A phenylalanine at the very end of the chain marks one edge of this site on a hemerythrin domain-containing protein from a Nitrospinota bacterium. The rest is mostly helical and rich in arginine.

Target sequence: MKRSQELIRFSREHHPALVLARRVKLNAPGGGVFKRLAGEFPAKWKKEIAPHFAEEERSILPRLVAAGATELAERLQRDHAELRRLSTQAMGGDAAALKEFGKLIYDHIRFEERVLFPYYEKLTGLF

The starting minibinder has two helices joined by a loop: QEEAKELSRELLQEKLSAWDEYDEADEKIEASGSETAADTEELDQLFLKIWQAYEKMYDAAVRAQ

Predicted starting complex, target first:
């Protein structure tokens, strides 16, 4: 029960990240909306997204490794590492990095929700 | 026991179907280049569907034990 509830929480945390991703995708770098998103990004990263990644790595990753799910574990770690790199560049004022962050976090969440979480749900006995 | 697992699989499919609807709505917004208030409401309702399917999956698993 409690471990399965973690995935619900992670899935709920994906909602505001997808909102960010969509707004970054819809707005041109250099436009007013994009500049506001860039100004808000450091707080959203530090308070919401970075802790979310860390909790996924703490809770999900060890079980993937123990189960021998190396491709899933490697994808999770690789995506998180790239998103961390892009976030650093975006906070340094790189608008193209923020644009790329939006694209990658959307694809990463699709991976988690469509592939990783269903695998983990089966691994932990939900079905 | 097997009935509970089958229900959880059905609920997983419900969750994944709602994600398909989310992706379609998001692609429409991207193609149009803007997000309306109605688009935002549709996406919020799809998230509610996703989370409700998740909660039902957990409830089914608890009852199976």
């Amino acid at each position: 029960m409690k471990r399965s509830q973690e995935l619900i929480r992670f899935s709920r945390e994906h909602h505001p990240a997808l909102v960010l991703a969509r707004r970054v995708k819809l707005n041109a770098p250099g436009g007013g909306v994009f500049k506001r998103l860039a100004g808000e990004f450091p707080a959203k990263w530090k308070k919401e997204i970075a802790p979310h990644f860390a909790e996924e790595e703490r809770s999900i990753l060890p079980r993937l490794v123990a189960a021998g799910a190396t491709e899933l574990a490697e994808r999770l770690q690789r995506d998180h590492a790239e998103l961390r790199r892009l976030s650093t560049q975006a906070m340094g004022g790189d608008a193209a990095a923020l644009k790329e962050f939006g694209k990658l976090i959307y694809d990463h969440i699709r991976f988690e929700e469509r592939v990783l979480f269903p695998y983990y749900e089966k691994l932990t006995g939900l079905f | 026991q097997e009935e509970a697992k089958e229900l959880s699989r059905e609920l997983l499919q419900e969750k994944l179907s709602a994600w398909d609807e989310y992706d379609e709505a998001d692609e429409k917004i991207e193609a149009s280049g803007s997000e309306t208030a109605a688009d935002t409401e549709e996406l919020d309702q799809l998230f509610l569907k996703i989370w409700q399917a998740y909660e039902k999956m957990y409830d089914a698993a608890v009852r199976a034990q």

Structures and effects on binding all come from computational prediction, not measurement. Each mutant is made from the working design, the best binder so far, and compared with it.

The first mutant combines L12F and D23E. Binder Leu12 packs against target Pro118 and Phe127, while Asp23 hydrogen-bonds to target Tyr106 and forms salt bridges with Arg110 and Arg114. For this variant, binding probably deteriorates sharply. Phe12 keeps the same partners, and Glu23 keeps both bridges but loses the hydrogen bond. Crowding by the ring is possible, though this pair cannot separate the two effects.

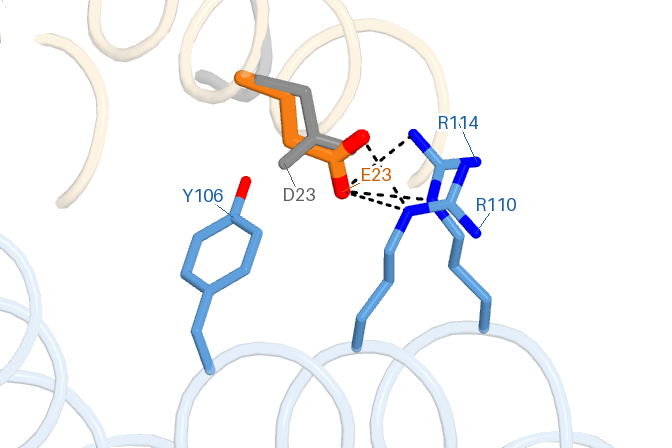
D23E beside target Tyr106, Arg110 and Arg114, with the old side chain gray, the new one orange and target residues blue. In every panel, a dashed line is a polar contact in that particular model; the text goes by what most predictions agree on, which may be fewer bonds.

S8I replaces a first-helix serine that hydrogen-bonds to the backbone of target Leu126. With S8I, the binder is predicted to grip the target better. Isoleucine packs against both Leu126 and Phe127, and covering these hydrophobic side chains is likely worth more than the hydrogen bond. S8I joins the working design.

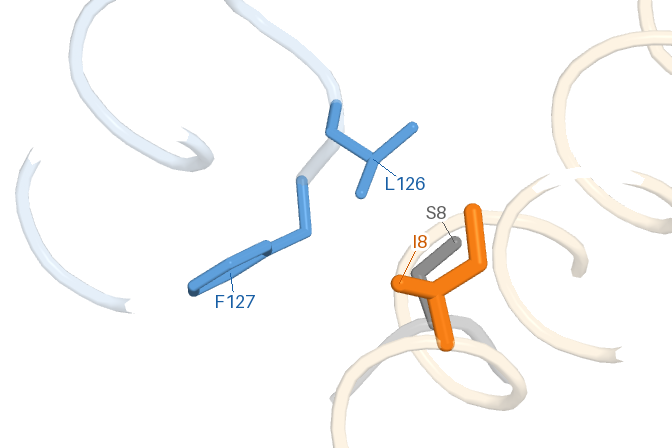
S8I beside target Leu126 and Phe127.

D23N and E55Y come together. Binder Asp23 bridges to target Arg110 and Arg114, and Glu55, in the second helix, only grazes target Ile8. Following these mutations, the modelled complex is less stable. Tyr55 packs on that isoleucine, while Asn23 keeps the hydrogen bond to target Tyr106 but forms no salt bridges. The missing charge is a plausible cause, although the tyrosine may contribute.

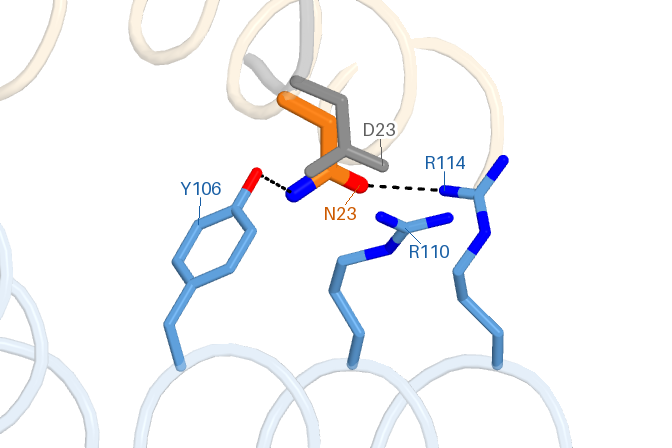
D23N with target Tyr106, Arg110 and Arg114.

K15H and A61Q alter two marginal contacts: binder Lys15 brushes target Glu113 and Glu121, and Ala61 brushes target Met1 and Leu126. Binding probably deteriorates greatly for this variant. No reliable binding pose emerges, so contacts cannot explain the loss.

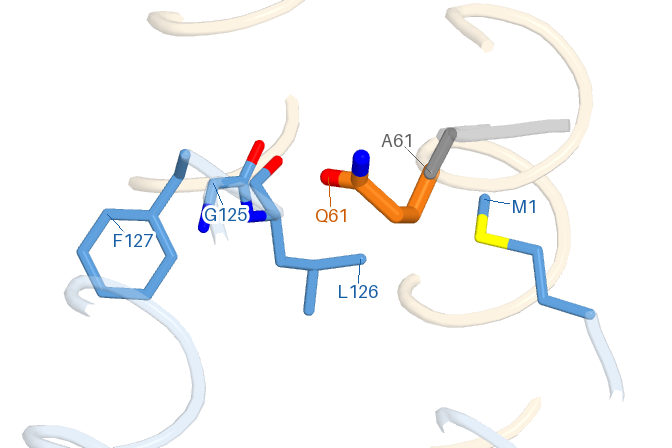
A61Q, laid onto the earlier design's pose, near target Met1, Gly125, Leu126 and Phe127.

The next mutant carries K5E and W51Y. Binder Lys5 lies against target Phe127, and Trp51 against target Arg12. With both, the predicted grip is far worse. Tyr51 packs on target Ile8, Ser11 and Arg12 and hydrogen-bonds to the arginine, but Glu5 has no steady contact. Binder Arg9 and Leu12 also leave Phe127, so loosening at this end may outweigh the tyrosine's gains.

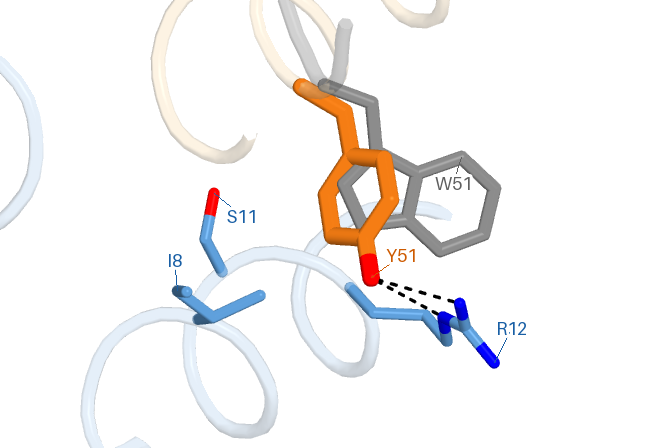
W51Y with target Ile8, Ser11 and Arg12.

G33F changes a glycine in the binder's loop that scarcely reaches target Leu26. Following G33F, the complex is predicted to be much less stable. Its pose is too uncertain to read contacts from. Glycine permits backbone angles that other residues resist, and the loop may need them.

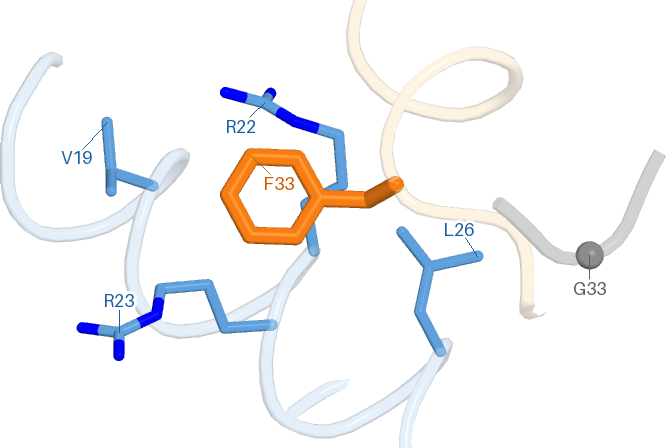
G33F, laid onto the earlier design's pose, near target Val19, Arg22, Arg23 and Leu26.

D26F is paired with W51V. Binder Asp26 forms salt bridges with target Arg22 and Lys25 and touches Tyr106, while Trp51 rests on target Arg12. For this variant, binding probably improves. Phe26 packs against target Arg22, Lys25, Leu26 and Tyr106, and the smaller Val51 still reaches Arg12. The hydrocarbon stems of arginine and lysine may make a good seat for a ring, though neither mutation is tested alone. Both are carried forward.

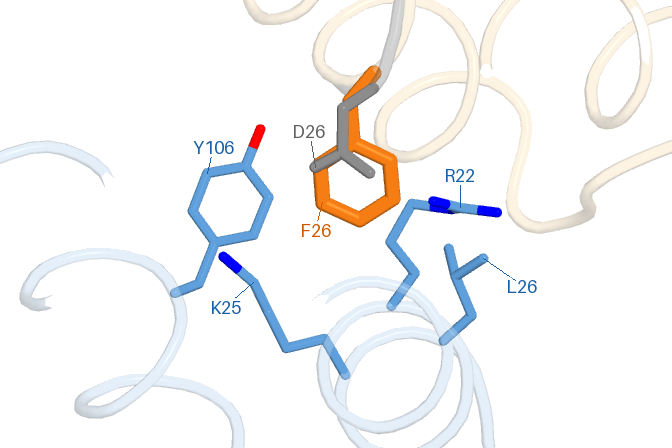
D26F among target Arg22, Lys25, Leu26 and Tyr106.

K5L and E35R replace the binder lysine on target Phe127 and the loop glutamate that pairs with target Arg22. With these, the binder is expected to grip far worse. The model finds no dependable pose. Arg35 would put like charges together, a reasonable suspect, but Leu5 cannot be cleared.

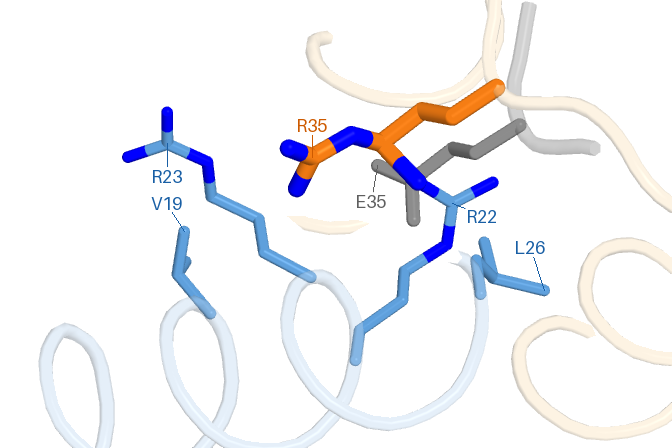
E35R near target Val19, Arg22, Arg23 and Leu26.

In the D20F and L43A mutant, the outgoing binder residues are an aspartate bridging to target Arg114 and a leucine packed on target Arg22. Following the pair, computed stability of the complex falls steeply. Phe20 finds no lasting partner and Ala43 hardly reaches Arg22. Losing a charge pair, losing packing, or both could account for it.

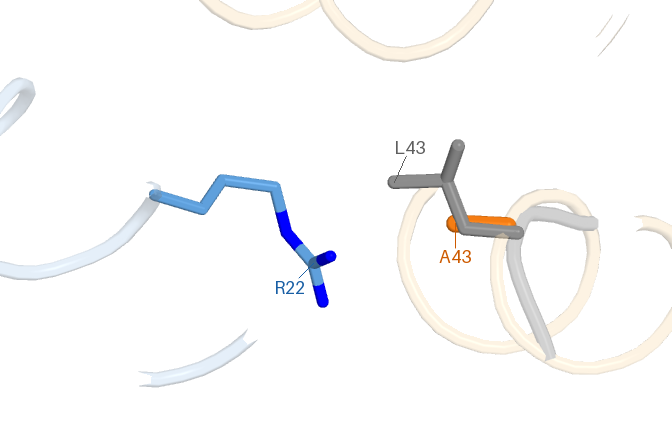
L43A beside target Arg22.

I8R replaces the binder isoleucine lying against target Leu126 and Phe127. For the I8R variant, binding probably deteriorates. Arg8 gains a salt bridge with target Glu121 and still touches Phe127, but gives up Leu126, and binder Lys5, Arg9 and Leu12 come off Phe127. As the comparison with serine suggested, this spot seems to prefer a hydrophobic side chain.

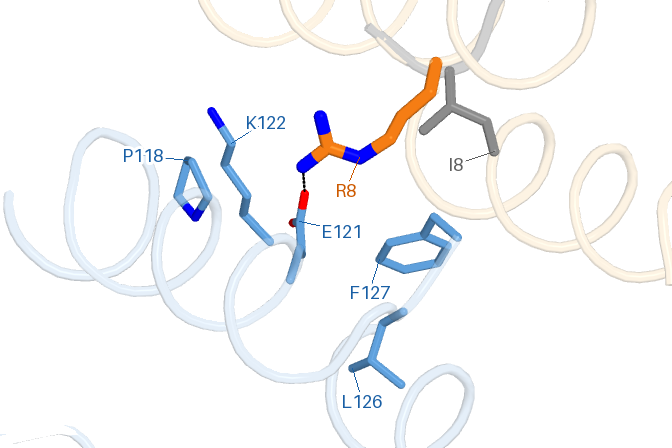
I8R with target Pro118, Glu121, Lys122, Leu126 and Phe127.

D23P removes the binder aspartate that now hydrogen-bonds to target Tyr106 and bridges to Arg110. With D23P, the modelled grip is much worse. Pro23 only packs on Arg110. It lacks both the charge and the backbone NH that a helix needs, so it probably also distorts the first helix.

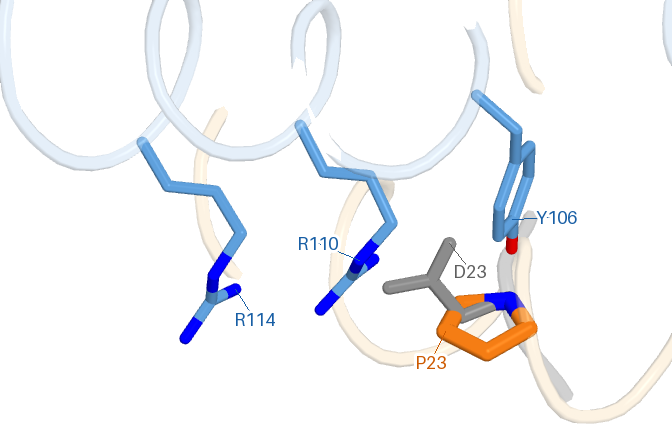
D23P with target Tyr106, Arg110 and Arg114.

M57F changes a second-helix methionine resting on target Leu126. Following M57F, the predicted complex is less stable. Phe57 packs on target Glu121 and Phe127 instead, while binder Lys5 and Arg9 lose Phe127 and binder Ile8 loses Leu126. The rigid ring may disturb the first helix's hold on the target's tail.

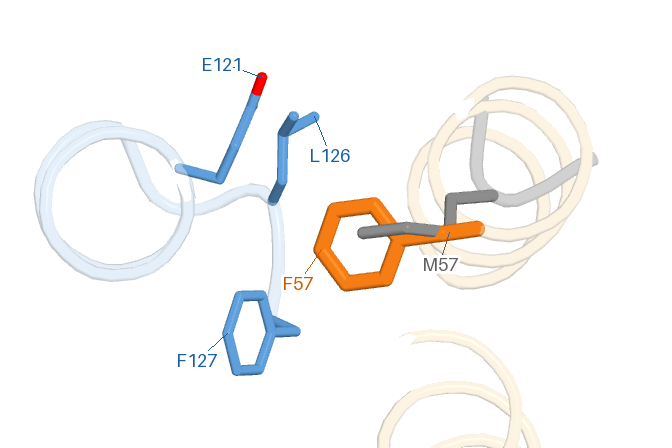
M57F near target Glu121, Leu126 and Phe127.

D23E now comes alone, lengthening the binder acid that meets target Tyr106 and Arg110. For this variant, binding probably persists about unchanged. Glu23 loses the tyrosine hydrogen bond but bridges to both Arg110 and Arg114, apparently an even trade, and is not kept. This points to L12F as the likelier problem in the first mutant, although the background differs.

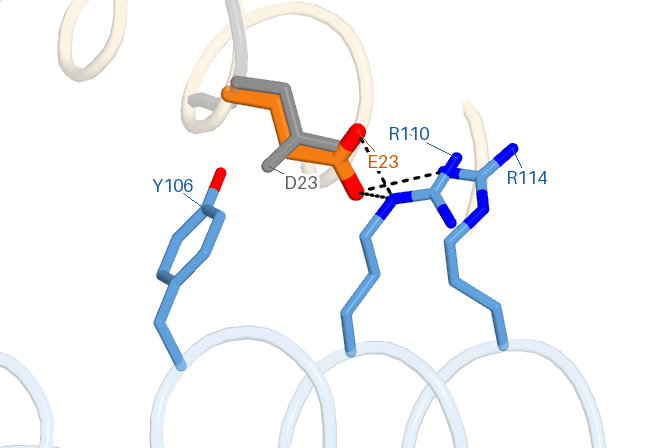
D23E with target Tyr106, Arg110 and Arg114.

A61E replaces an alanine near the binder's end that grazes target Arg3 and Leu126. With A61E, the predicted grip is about the same. Glu61 packs on both and forms a salt bridge with Arg3, perhaps too exposed to water to add much. The working design keeps alanine.

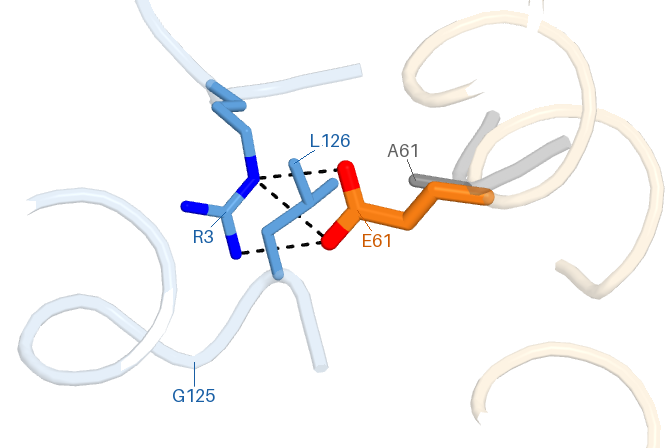
A61E near target Arg3, Gly125 and Leu126.

K15R comes with E55Q. Binder Lys15 currently bonds to both the side chain and the backbone of target Glu113, while Glu55 packs on target Ile8 and bridges to Arg12. Following these mutations, the complex is predicted to be more stable. Arg15 bridges to target Glu121 instead, binder Trp19 gains hydrogen bonds to Glu113 and Arg114, and Gln55 largely lets go of its partners. The rearrangement around Arg15 may explain the gain, but neither mutation is isolated. Both enter the working design.

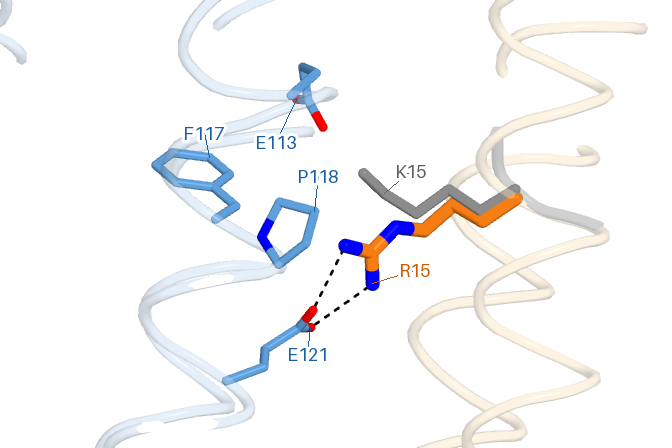
K15R with target Glu113, Phe117, Pro118 and Glu121.

R9M and L43Y alter the binder arginine on target Phe127 and the leucine on target Arg22. For this variant, binding probably deteriorates. Met9 still packs on Phe127, and Tyr43 touches target His15, Val19 and Arg22, taking a hydrogen bond to Arg22 as binder Tyr22 loses its own. The added contacts do not clearly explain the decline.

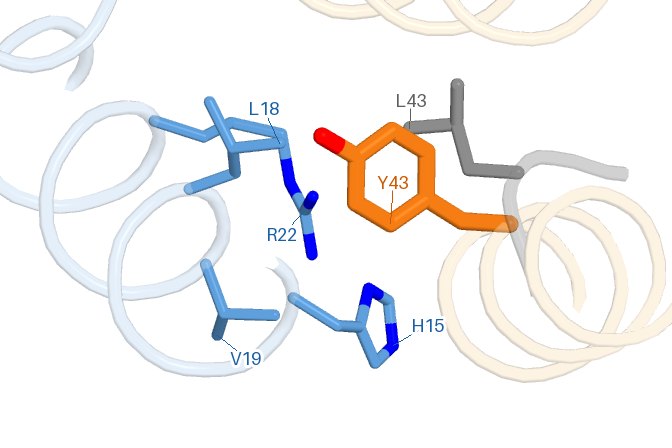
L43Y among target His15, Leu18, Val19 and Arg22.

L16M changes a binder leucine that lightly brushes target Glu113, Arg114 and Pro118. With L16M, the binder is expected to grip about as well. Met16 packs on Pro118 and nothing else shifts, suggesting a tolerant position. Leucine stays.

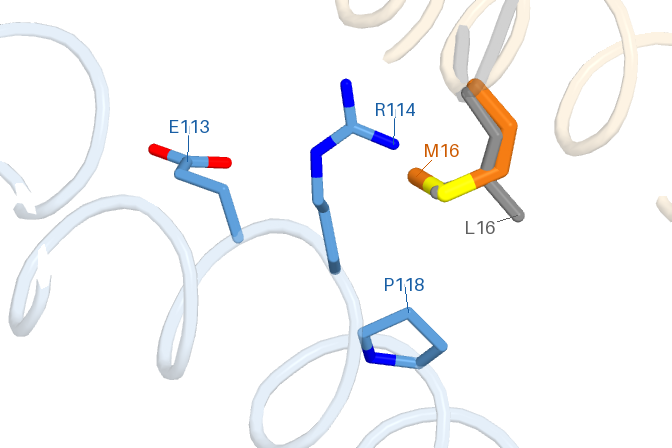
L16M near target Glu113, Arg114 and Pro118.

D23E returns on the updated working design, where binder Asp23 bonds to target Tyr106, Arg110 and Arg114. Following D23E, the modelled complex is about equally stable. Glu23 again keeps the salt bridges without the hydrogen bond, so charge seems to matter more than length. Aspartate is retained.

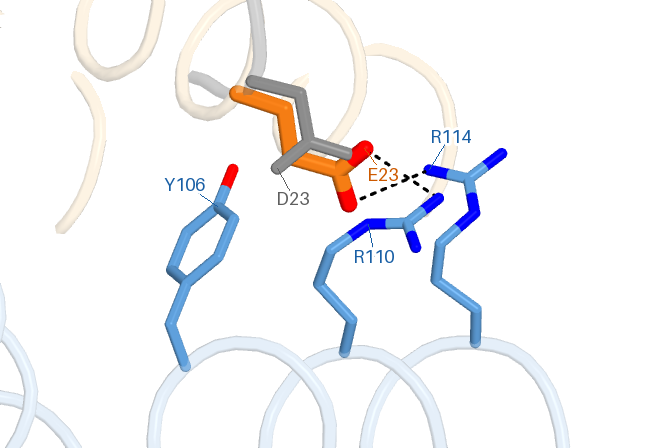
D23E beside target Tyr106, Arg110 and Arg114.

The best design overall carries S8I, K15R, D26F, W51V and E55Q. It is predicted to bind far better than the starting design, with a confidently modelled interface.

Final sequence: QEEAKELIRELLQERLSAWDEYDEAFEKIEASGSETAADTEELDQLFLKIVQAYQKMYDAAVRAQ

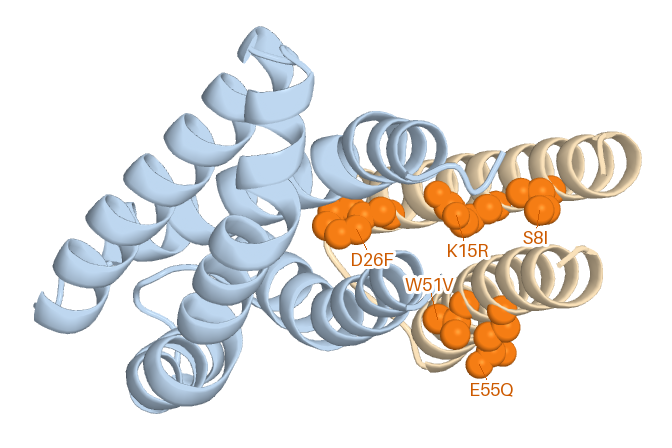
The final complex, with the target pale blue, the binder pale orange and side chains that differ from the start as orange spheres.

The predictions favor a binder that covers the target's Leu126 and Phe127 with isoleucine at position 8, flanked by Lys5, Arg9 and Leu12. Many weaker mutants lose part of this packing, even when mutated far away. Along the first helix, they favor an acid at 23 facing target Arg110 and Arg114, with aspartate and glutamate about equal. Arginine at 15 toward target Glu121 and phenylalanine at 26 over target Arg22, Lys25 and Tyr106 are also favored, though supported only alongside Gln55 and Val51, respectively.

The best model also keeps binder Asp20 and Glu35 paired with target arginines and Leu43 against target Arg22. The binder's aromatic Trp19, Tyr22, Phe47, Tyr54 and Tyr58, never mutated here, line the target's helices. Positions 16 and 61 show some latitude. The predictions argue against arginine at 8, proline at 23, phenylalanine at 33, 57 and probably 12, and counting on an extra salt bridge to strengthen binding by itself.